A phenylalanine just short of the end of the chain is the landmark of this site on multiubiquitin from Bradyrhizobium shewense, a surface of strands and loops that mixes hydrophobic and charged side chains. The binder was an 80-residue helical minibinder. All structures and binding effects described here were computed, and none was measured in a laboratory.

Target sequence: MCDKQNGHQQMYFFFVGGKKYETDRPALTGLQIKARVAEWNSSQDLVLEGHGNDPDRVIGDDERVSLDKDKGPLRFSSAPTANFG

Starting binder: GPPPPGTLPYYLYLIYYYENLMRILGVDIDELEKEEEYEEEYEEKKGKKGKKYGKKQRKYYRKLRREYRLSQLQYRRALQ

Predicted structure:
């Protein structure tokens, strides 16, 4: 029951490449998300997948992403780092 | 053959390639996305009955959709 006044253990979930991850933090940076993935390829960017027709979006290493979503866990994937000249 | 990687025509080629492939295979995008969403939030909706794809087929179609969206993303980045 109540063992701690403000000690709620809230877990947040997200997916990277179809694999499920969890954290007790309501937000993570792109770098922190990459750090959760074993053997992340440094030549790849982190991508937040859009729902339906919403476009996918690249997440910078310093960009903070909220995981406290009412509509279910966020889904991430990777994209080759683009160098278009 | 396809245009060189890293060029705008390459990503446009991939966009049309995957779109056409999914159309030929009859991939129901709405059903695919709805099942994915429910599997993430609720382990099972409607069980494993009927109108959903088999596990291997669903995995393959999700991969095709992912490749399609990746091509769109890279196209937009190449435009910039």
């Amino acid at each position: 029951m109540c063992d701690k006044q403000n000690g709620h253990q809230q877990m947040y979930f997200f997916f990277v490449g179809g694999k499920k991850y969890e954290t007790d933090r309501p937000a993570l940076t792109g770098l922190q998300i990459k750090a959760r993935v074993a053997e992340w390829n440094s030549s790849q960017d982190l991508v937040l997948e859009g729902h339906g027709n919403d476009p996918d979006r690249v997440i910078g290493d310093d960009e903070r992403v909220s995981l406290d979503k009412d509509k279910g866990p966020l889904r991430f994937s990777s994209a080759p780092t683009a160098n278009f000249g | 053959g396809p245009p060189p990687p890293g060029t705008l025509p390459y990503y446009l080629y991939l966009i049309y390639y995957y779109e056409n492939l999914m159309r030929i295979l009859g991939v129901d995008i709405d059903e695919l996305e709805k099942e994915e969403e429910y599997e993430e939030e609720y382990e099972e909706k409607k069980g494993k009955k009927g109108k959903k794809y088999g596990k291997k087929q669903r995995k393959y179609y999700r991969k095709l959709r992912r490749e399609y969206r990746l091509s769109q993303l890279q196209y937009r980045r190449a435009l910039q």

In the starting model, Glu36 and Glu40 on the binder's second helix formed salt bridges with target Arg75. On its third helix, Leu70 and Leu73 met small hydrophobic residues, while Arg69 and Arg77 paired with target aspartates. Each variant was made from the best design so far, called the reference, and compared with it.

L8A+E37Q came out ahead in the prediction. Binder position 8, in the first helix, had no lasting target contact before or after, and Gln37, in the second, only grazed target Lys71. Elsewhere, binder Gly6 gained a backbone hydrogen bond with target Gly85, and binder Gln74 settled against the landmark, target Phe84. The benefit may have been indirect, and neither change could be credited alone. This variant became the reference.

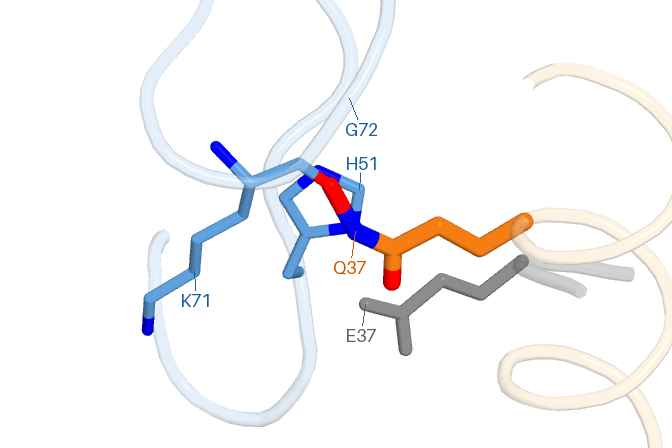
E37Q near target His51, Lys71 and Gly72, with the old side chain gray, the new one orange and target residues blue. Only one of the repeated predictions is pictured each time, with dashes for its possible hydrogen bonds; only those that persist from model to model count as bonds in the text.

L21I+E43G fell far behind, and the model could not place the binder reliably. Binder Leu21 had made no stable contact, but Glu43 had formed a salt bridge with target Lys20. Glycine removed that charge and may also have loosened the second helix.

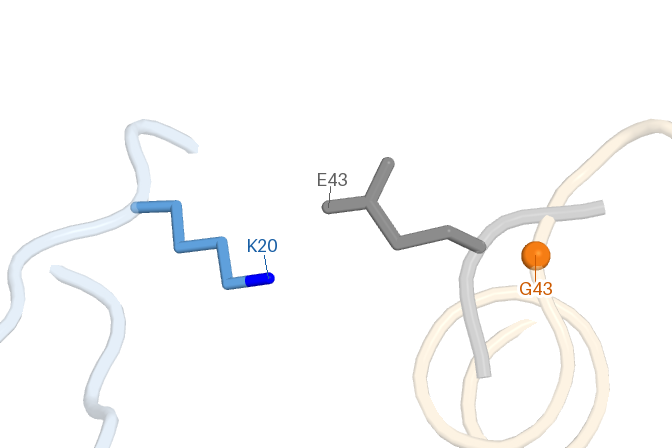
E43G beside target Lys20, with the variant overlaid on the reference pose.

With L73I+R77E, the design dropped far behind and had no dependable pose. Binder Leu73 had rested on target Val47 and Val58, and binder Arg77 had paired with target Asp45. Glutamate would probably repel that aspartate, while isoleucine, branched close to the backbone, might fit the valines less well.

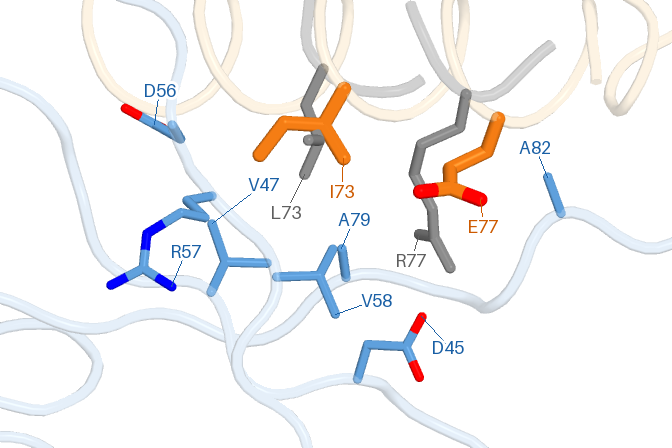
R77E and L73I among target Asp45, Val47 and Val58.

The prediction put R69E+Q74P far behind, with the binder's placement uncertain. Binder Arg69 had paired with target Asp56 and hydrogen-bonded to the backbone of target Gly50, Gly52 and Asp54, roles that glutamate cannot fill. Proline probably strained the third helix, besides removing the side chain that had bonded to the backbone of target Pro80.

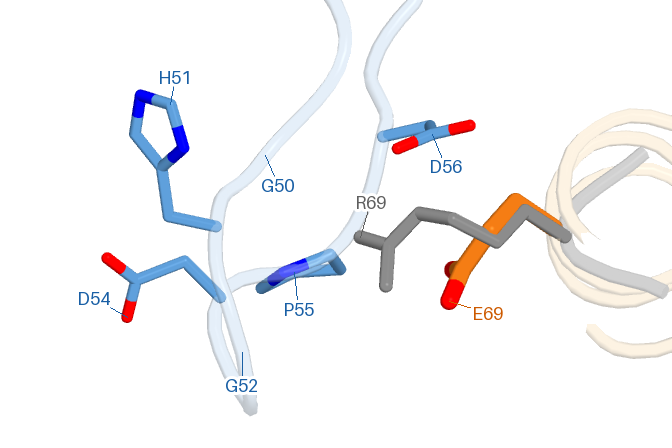
R69E overlaid on the reference pose, by target Gly50, Gly52, Asp54 and Asp56.

E36Y+A78S came out about level and was not carried forward. Binder Tyr36 gave up the salt bridge to target Arg75 but still lay against it, and hydrogen-bonded to target Glu49. Binder Ser78 touched target Phe84 as alanine had, and binder Arg65 gained a bond to the backbone of target Gly52. The new bonds may have offset the lost charge pair.

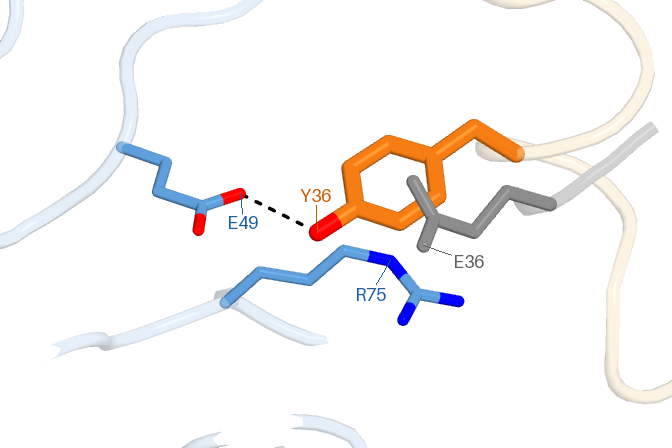
E36Y with target Glu49 and Arg75.

E41R+R69Y finished far behind, without a trustworthy pose. Binder Glu41 had held no steady contact, so the loss of Arg69 was the likelier cause. Tyrosine can donate a hydrogen bond but offers no positive charge to target Asp56.

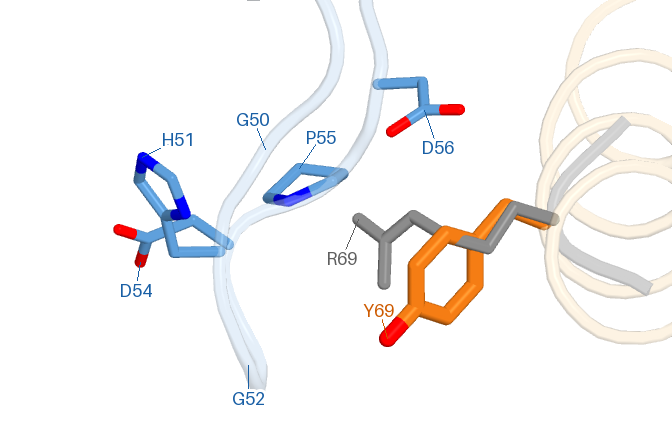
R69Y superimposed on the reference pose, along target Gly50 to Asp56.

E36P+R69W also trailed by a wide margin, and no clear binding arrangement emerged. The changes removed the binder's charged partners for target Arg75 and Asp56 at these positions. Tryptophan's bulk was probably a poor substitute for arginine's polar tip, though proline in the second helix could have been damaging by itself.

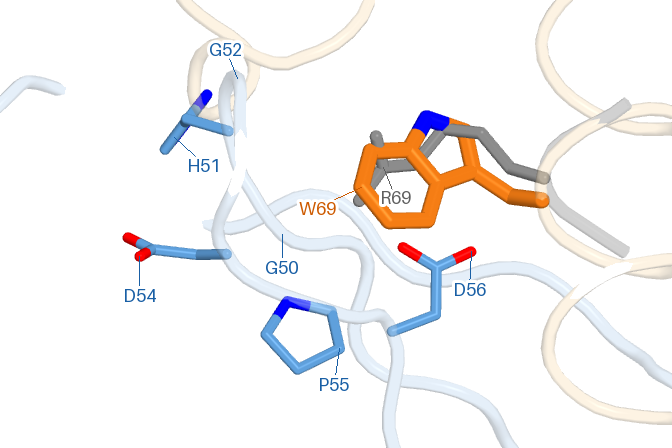
R69W laid onto the reference pose, along target Gly50 to Asp56.

G6S+R66K came out behind. In the binder's opening loop, Ser6 bonded to the backbone of target Asn83 in place of glycine's bond with target Gly85, and binder Tyr11 slipped off target Phe84. On the third helix, Lys66 scarcely reached target Glu49, where arginine had made a salt bridge. Keeping the charge had not preserved the contact.

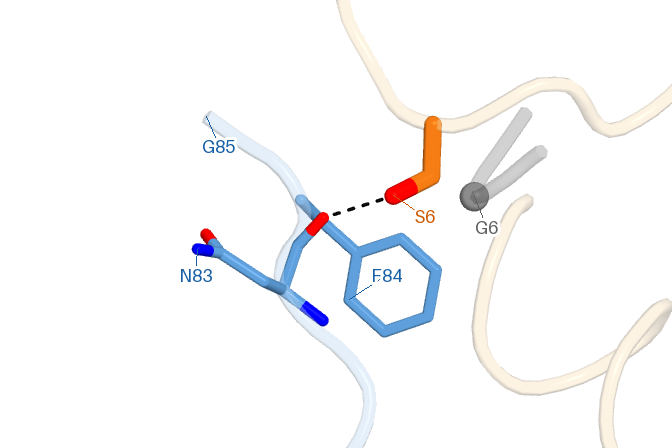
G6S next to target Asn83, Phe84 and Gly85.

L70A+R76G left the design far behind in the prediction, with its pose unresolved. Binder Leu70 had covered target Ala79, and binder Arg76 had bonded to the backbone of target Asp56. Trimming both plausibly cost packing, hydrogen bonding and helix stability together.

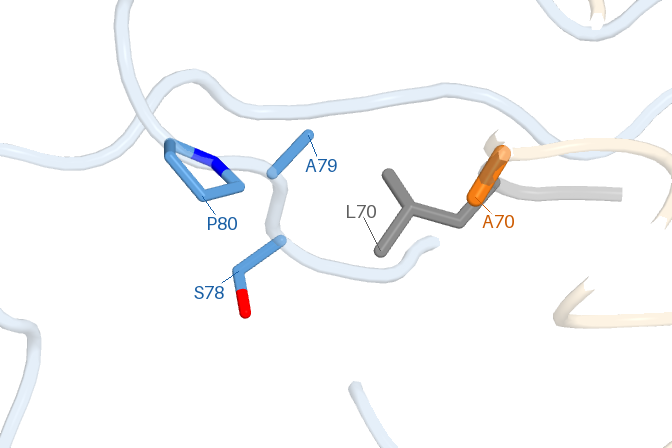
L70A facing target Ser78, Ala79 and Pro80.

E40G+L73F landed far behind and could not be positioned with confidence. Glycine stripped away the binder side chain that had lain against target Phe15 and Arg75. Phenylalanine kept binder position 73 hydrophobic but may have been too large for the space beside target Val47 and Val58.

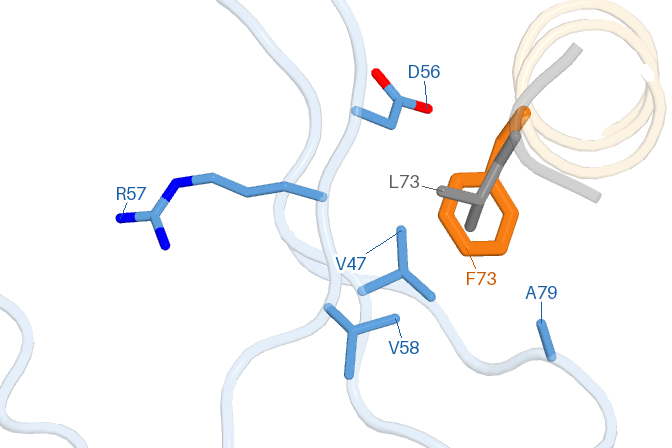
L73F near target Val47, Val58 and Ala79.

G6Q+L70Q came out far behind. Binder Gln70 still touched target Ala79 and added a bond to the backbone of target Ser78. However, binder Gln6 lost glycine's bond to target Gly85, and binder Tyr11 and Gln74 both left target Phe84. As with serine, replacing Gly6 coincided with disturbed contacts at the target's tail, suggesting that glycine's flexibility suited this loop.

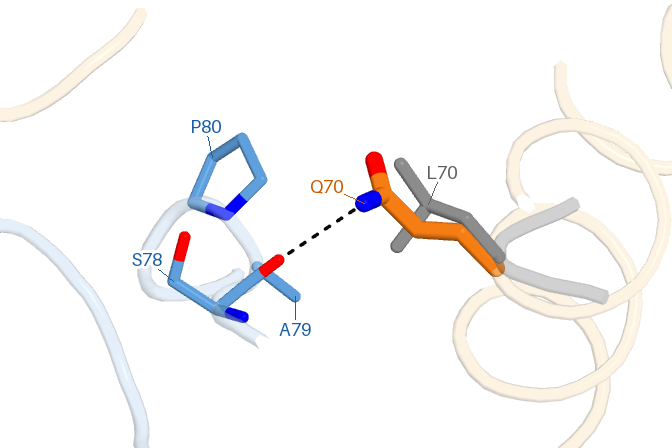
L70Q beside target Ser78, Ala79 and Pro80.

For Y11H+E36D, the result lay far behind the reference. Binder His11 did not keep tyrosine's contact with target Phe84, and the bond between binder Gly6 and target Gly85 vanished. The shorter Asp36 still touched target Arg75 but made no salt bridge. Binder Glu40 lost its own bridge and its contact with target Phe15, while binder Arg62 brought a like charge near target Arg75. Either disturbed patch could have accounted for the drop.

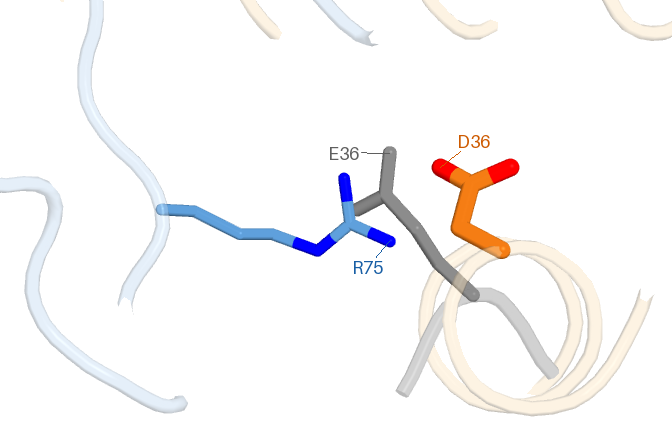
E36D with target Arg75.

E40Q+E41D ended far behind. Binder Gln40 stayed on target Phe15 and reached Pro73 but lost hold of Arg75, while binder Asp41 merely brushed target Pro73. Losing the arginine contact may have mattered, though the contacts did not clearly explain so large a drop.

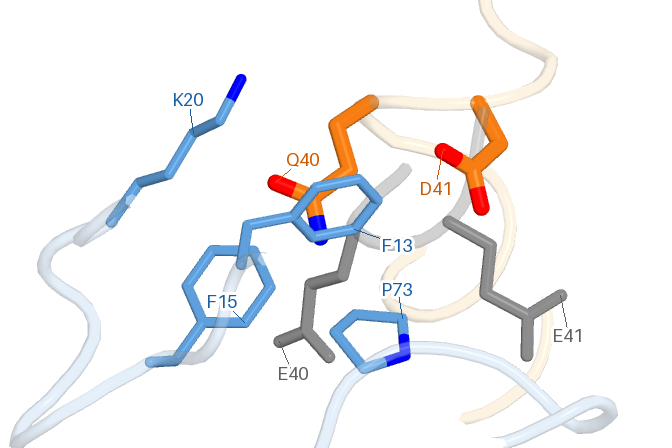
E40Q and E41D near target Phe15, Lys20 and Pro73, with the old binder overlaid on the new pose.

E40N+E41W ran roughly even with the reference, which stayed in place. Binder Asn40 lay against target Phe15, Pro73 and Arg75, with a hydrogen bond to the arginine replacing the salt bridge. Binder Trp41 spread over target Asp70, Lys71 and Gly72 and bonded to the lysine's backbone. The added contact brought no net gain, perhaps because the bridge was gone and binder Glu36 now sat near the like-charged target Glu49.

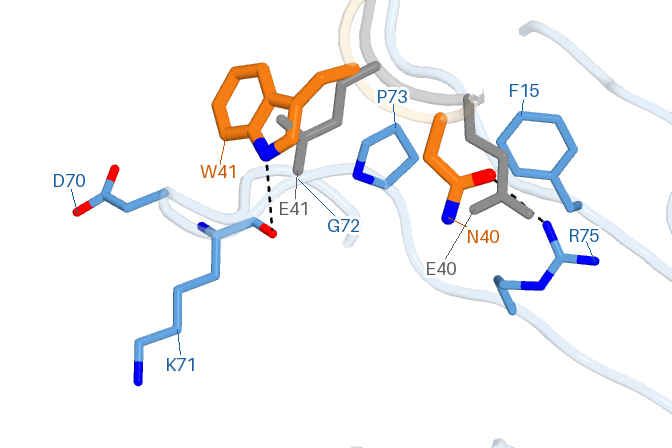
E40N and E41W with target Phe15, Asp70 to Pro73, and Arg75.

R69E+L73F fell far behind, again lacking a reliable pose. Both changes had appeared with other partners and fared similarly. Repulsion from target Asp56 and crowding at the target's valines remained plausible, but their effects could not be separated.

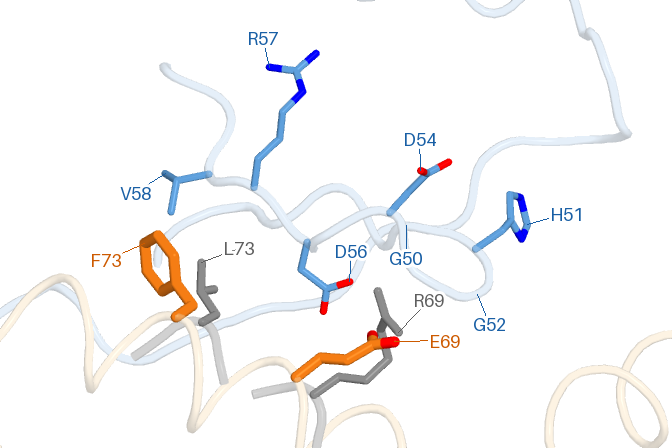
R69E and L73F overlaid on the reference pose, near target Gly50, Asp54, Asp56 and Val58.

The prediction placed L70S+R77Q far behind and left the complex ill defined. Serine offered little hydrophobic surface for target Ala79. Glutamine could not form binder Arg77's salt bridge with target Asp45, and might cover target Val58 and Phe84 less well.

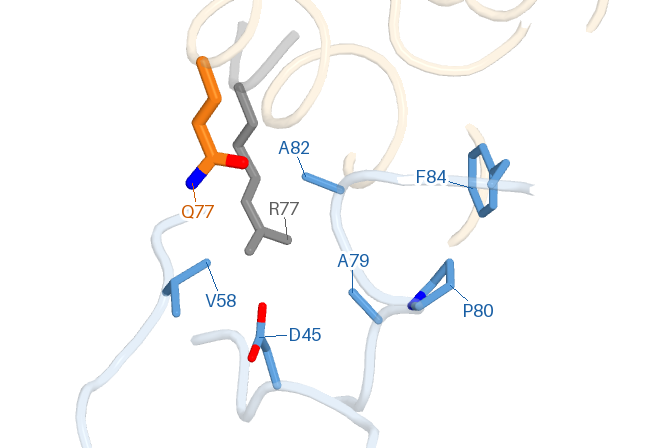
R77Q among target Asp45, Val58 and Phe84.

E35M+E40L came out ahead and became the reference. Binder position 35 had no steady target contact as either residue. Binder Leu40 nestled against target Phe15, Gly18 and Arg75, suggesting that a hydrophobic side chain suited the ring and the arginine's aliphatic stem. Binder positions 36 and 40 both lost their salt bridges to target Arg75, but binder Glu33 took up that pairing, and binder Arg65 paired with target Glu49. Binder Glu33 and Arg69 let go of the backbone of target Gly52. Leucine seemed the likelier contributor, although neither change was tested alone.

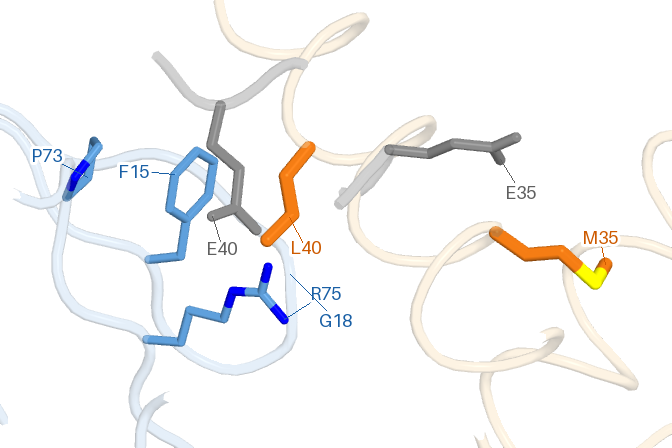
E40L and E35M with target Phe15, Gly18, Pro73 and Arg75.

The best design overall carried L8A+E35M+E37Q+E40L. It came out far ahead of the start in the prediction, with a confidently modelled interface.

Final binder: GPPPPGTAPYYLYLIYYYENLMRILGVDIDELEKMEQYELEYEEKKGKKGKKYGKKQRKYYRKLRREYRLSQLQYRRALQ

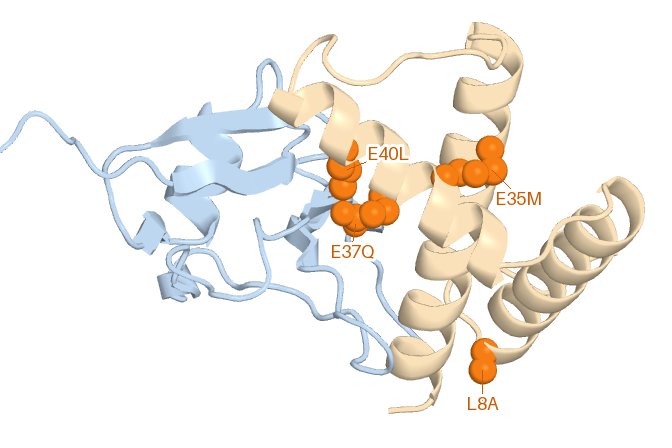
The whole final complex, with the target pale blue, the binder pale orange and side chains that differ from the start as orange spheres.

The predictions favored a third helix with leucines flanked by arginines. Binder Leu70 covered target Ala79 and Pro80, and binder Leu73 sat on target Val47. Binder Arg69 and Arg77 paired with target Asp56 and Asp45, respectively, while binder Arg76 bonded to the target's backbone. At the target's tail, they favored a flexible glycine at binder position 6, bonded to target Gly85, with binder Tyr11, Gln74, Arg77 and a small residue at 78 gathered around target Phe84.

On the second helix, the preferred designs had a side chain at position 40 that touched both target Phe15 and Arg75, with leucine in the best of them. That position did not need a charge, and in the final model binder Glu33 and Gln37 supplied the arginine's polar partners. Because changes came in pairs, the lessons for single positions remained inferences. With that caution, the predictions argued against removing or reversing the charges at binder positions 69 and 77, reshaping the third helix's contact leucines, replacing Gly6, and putting glycine or proline into the contact helices.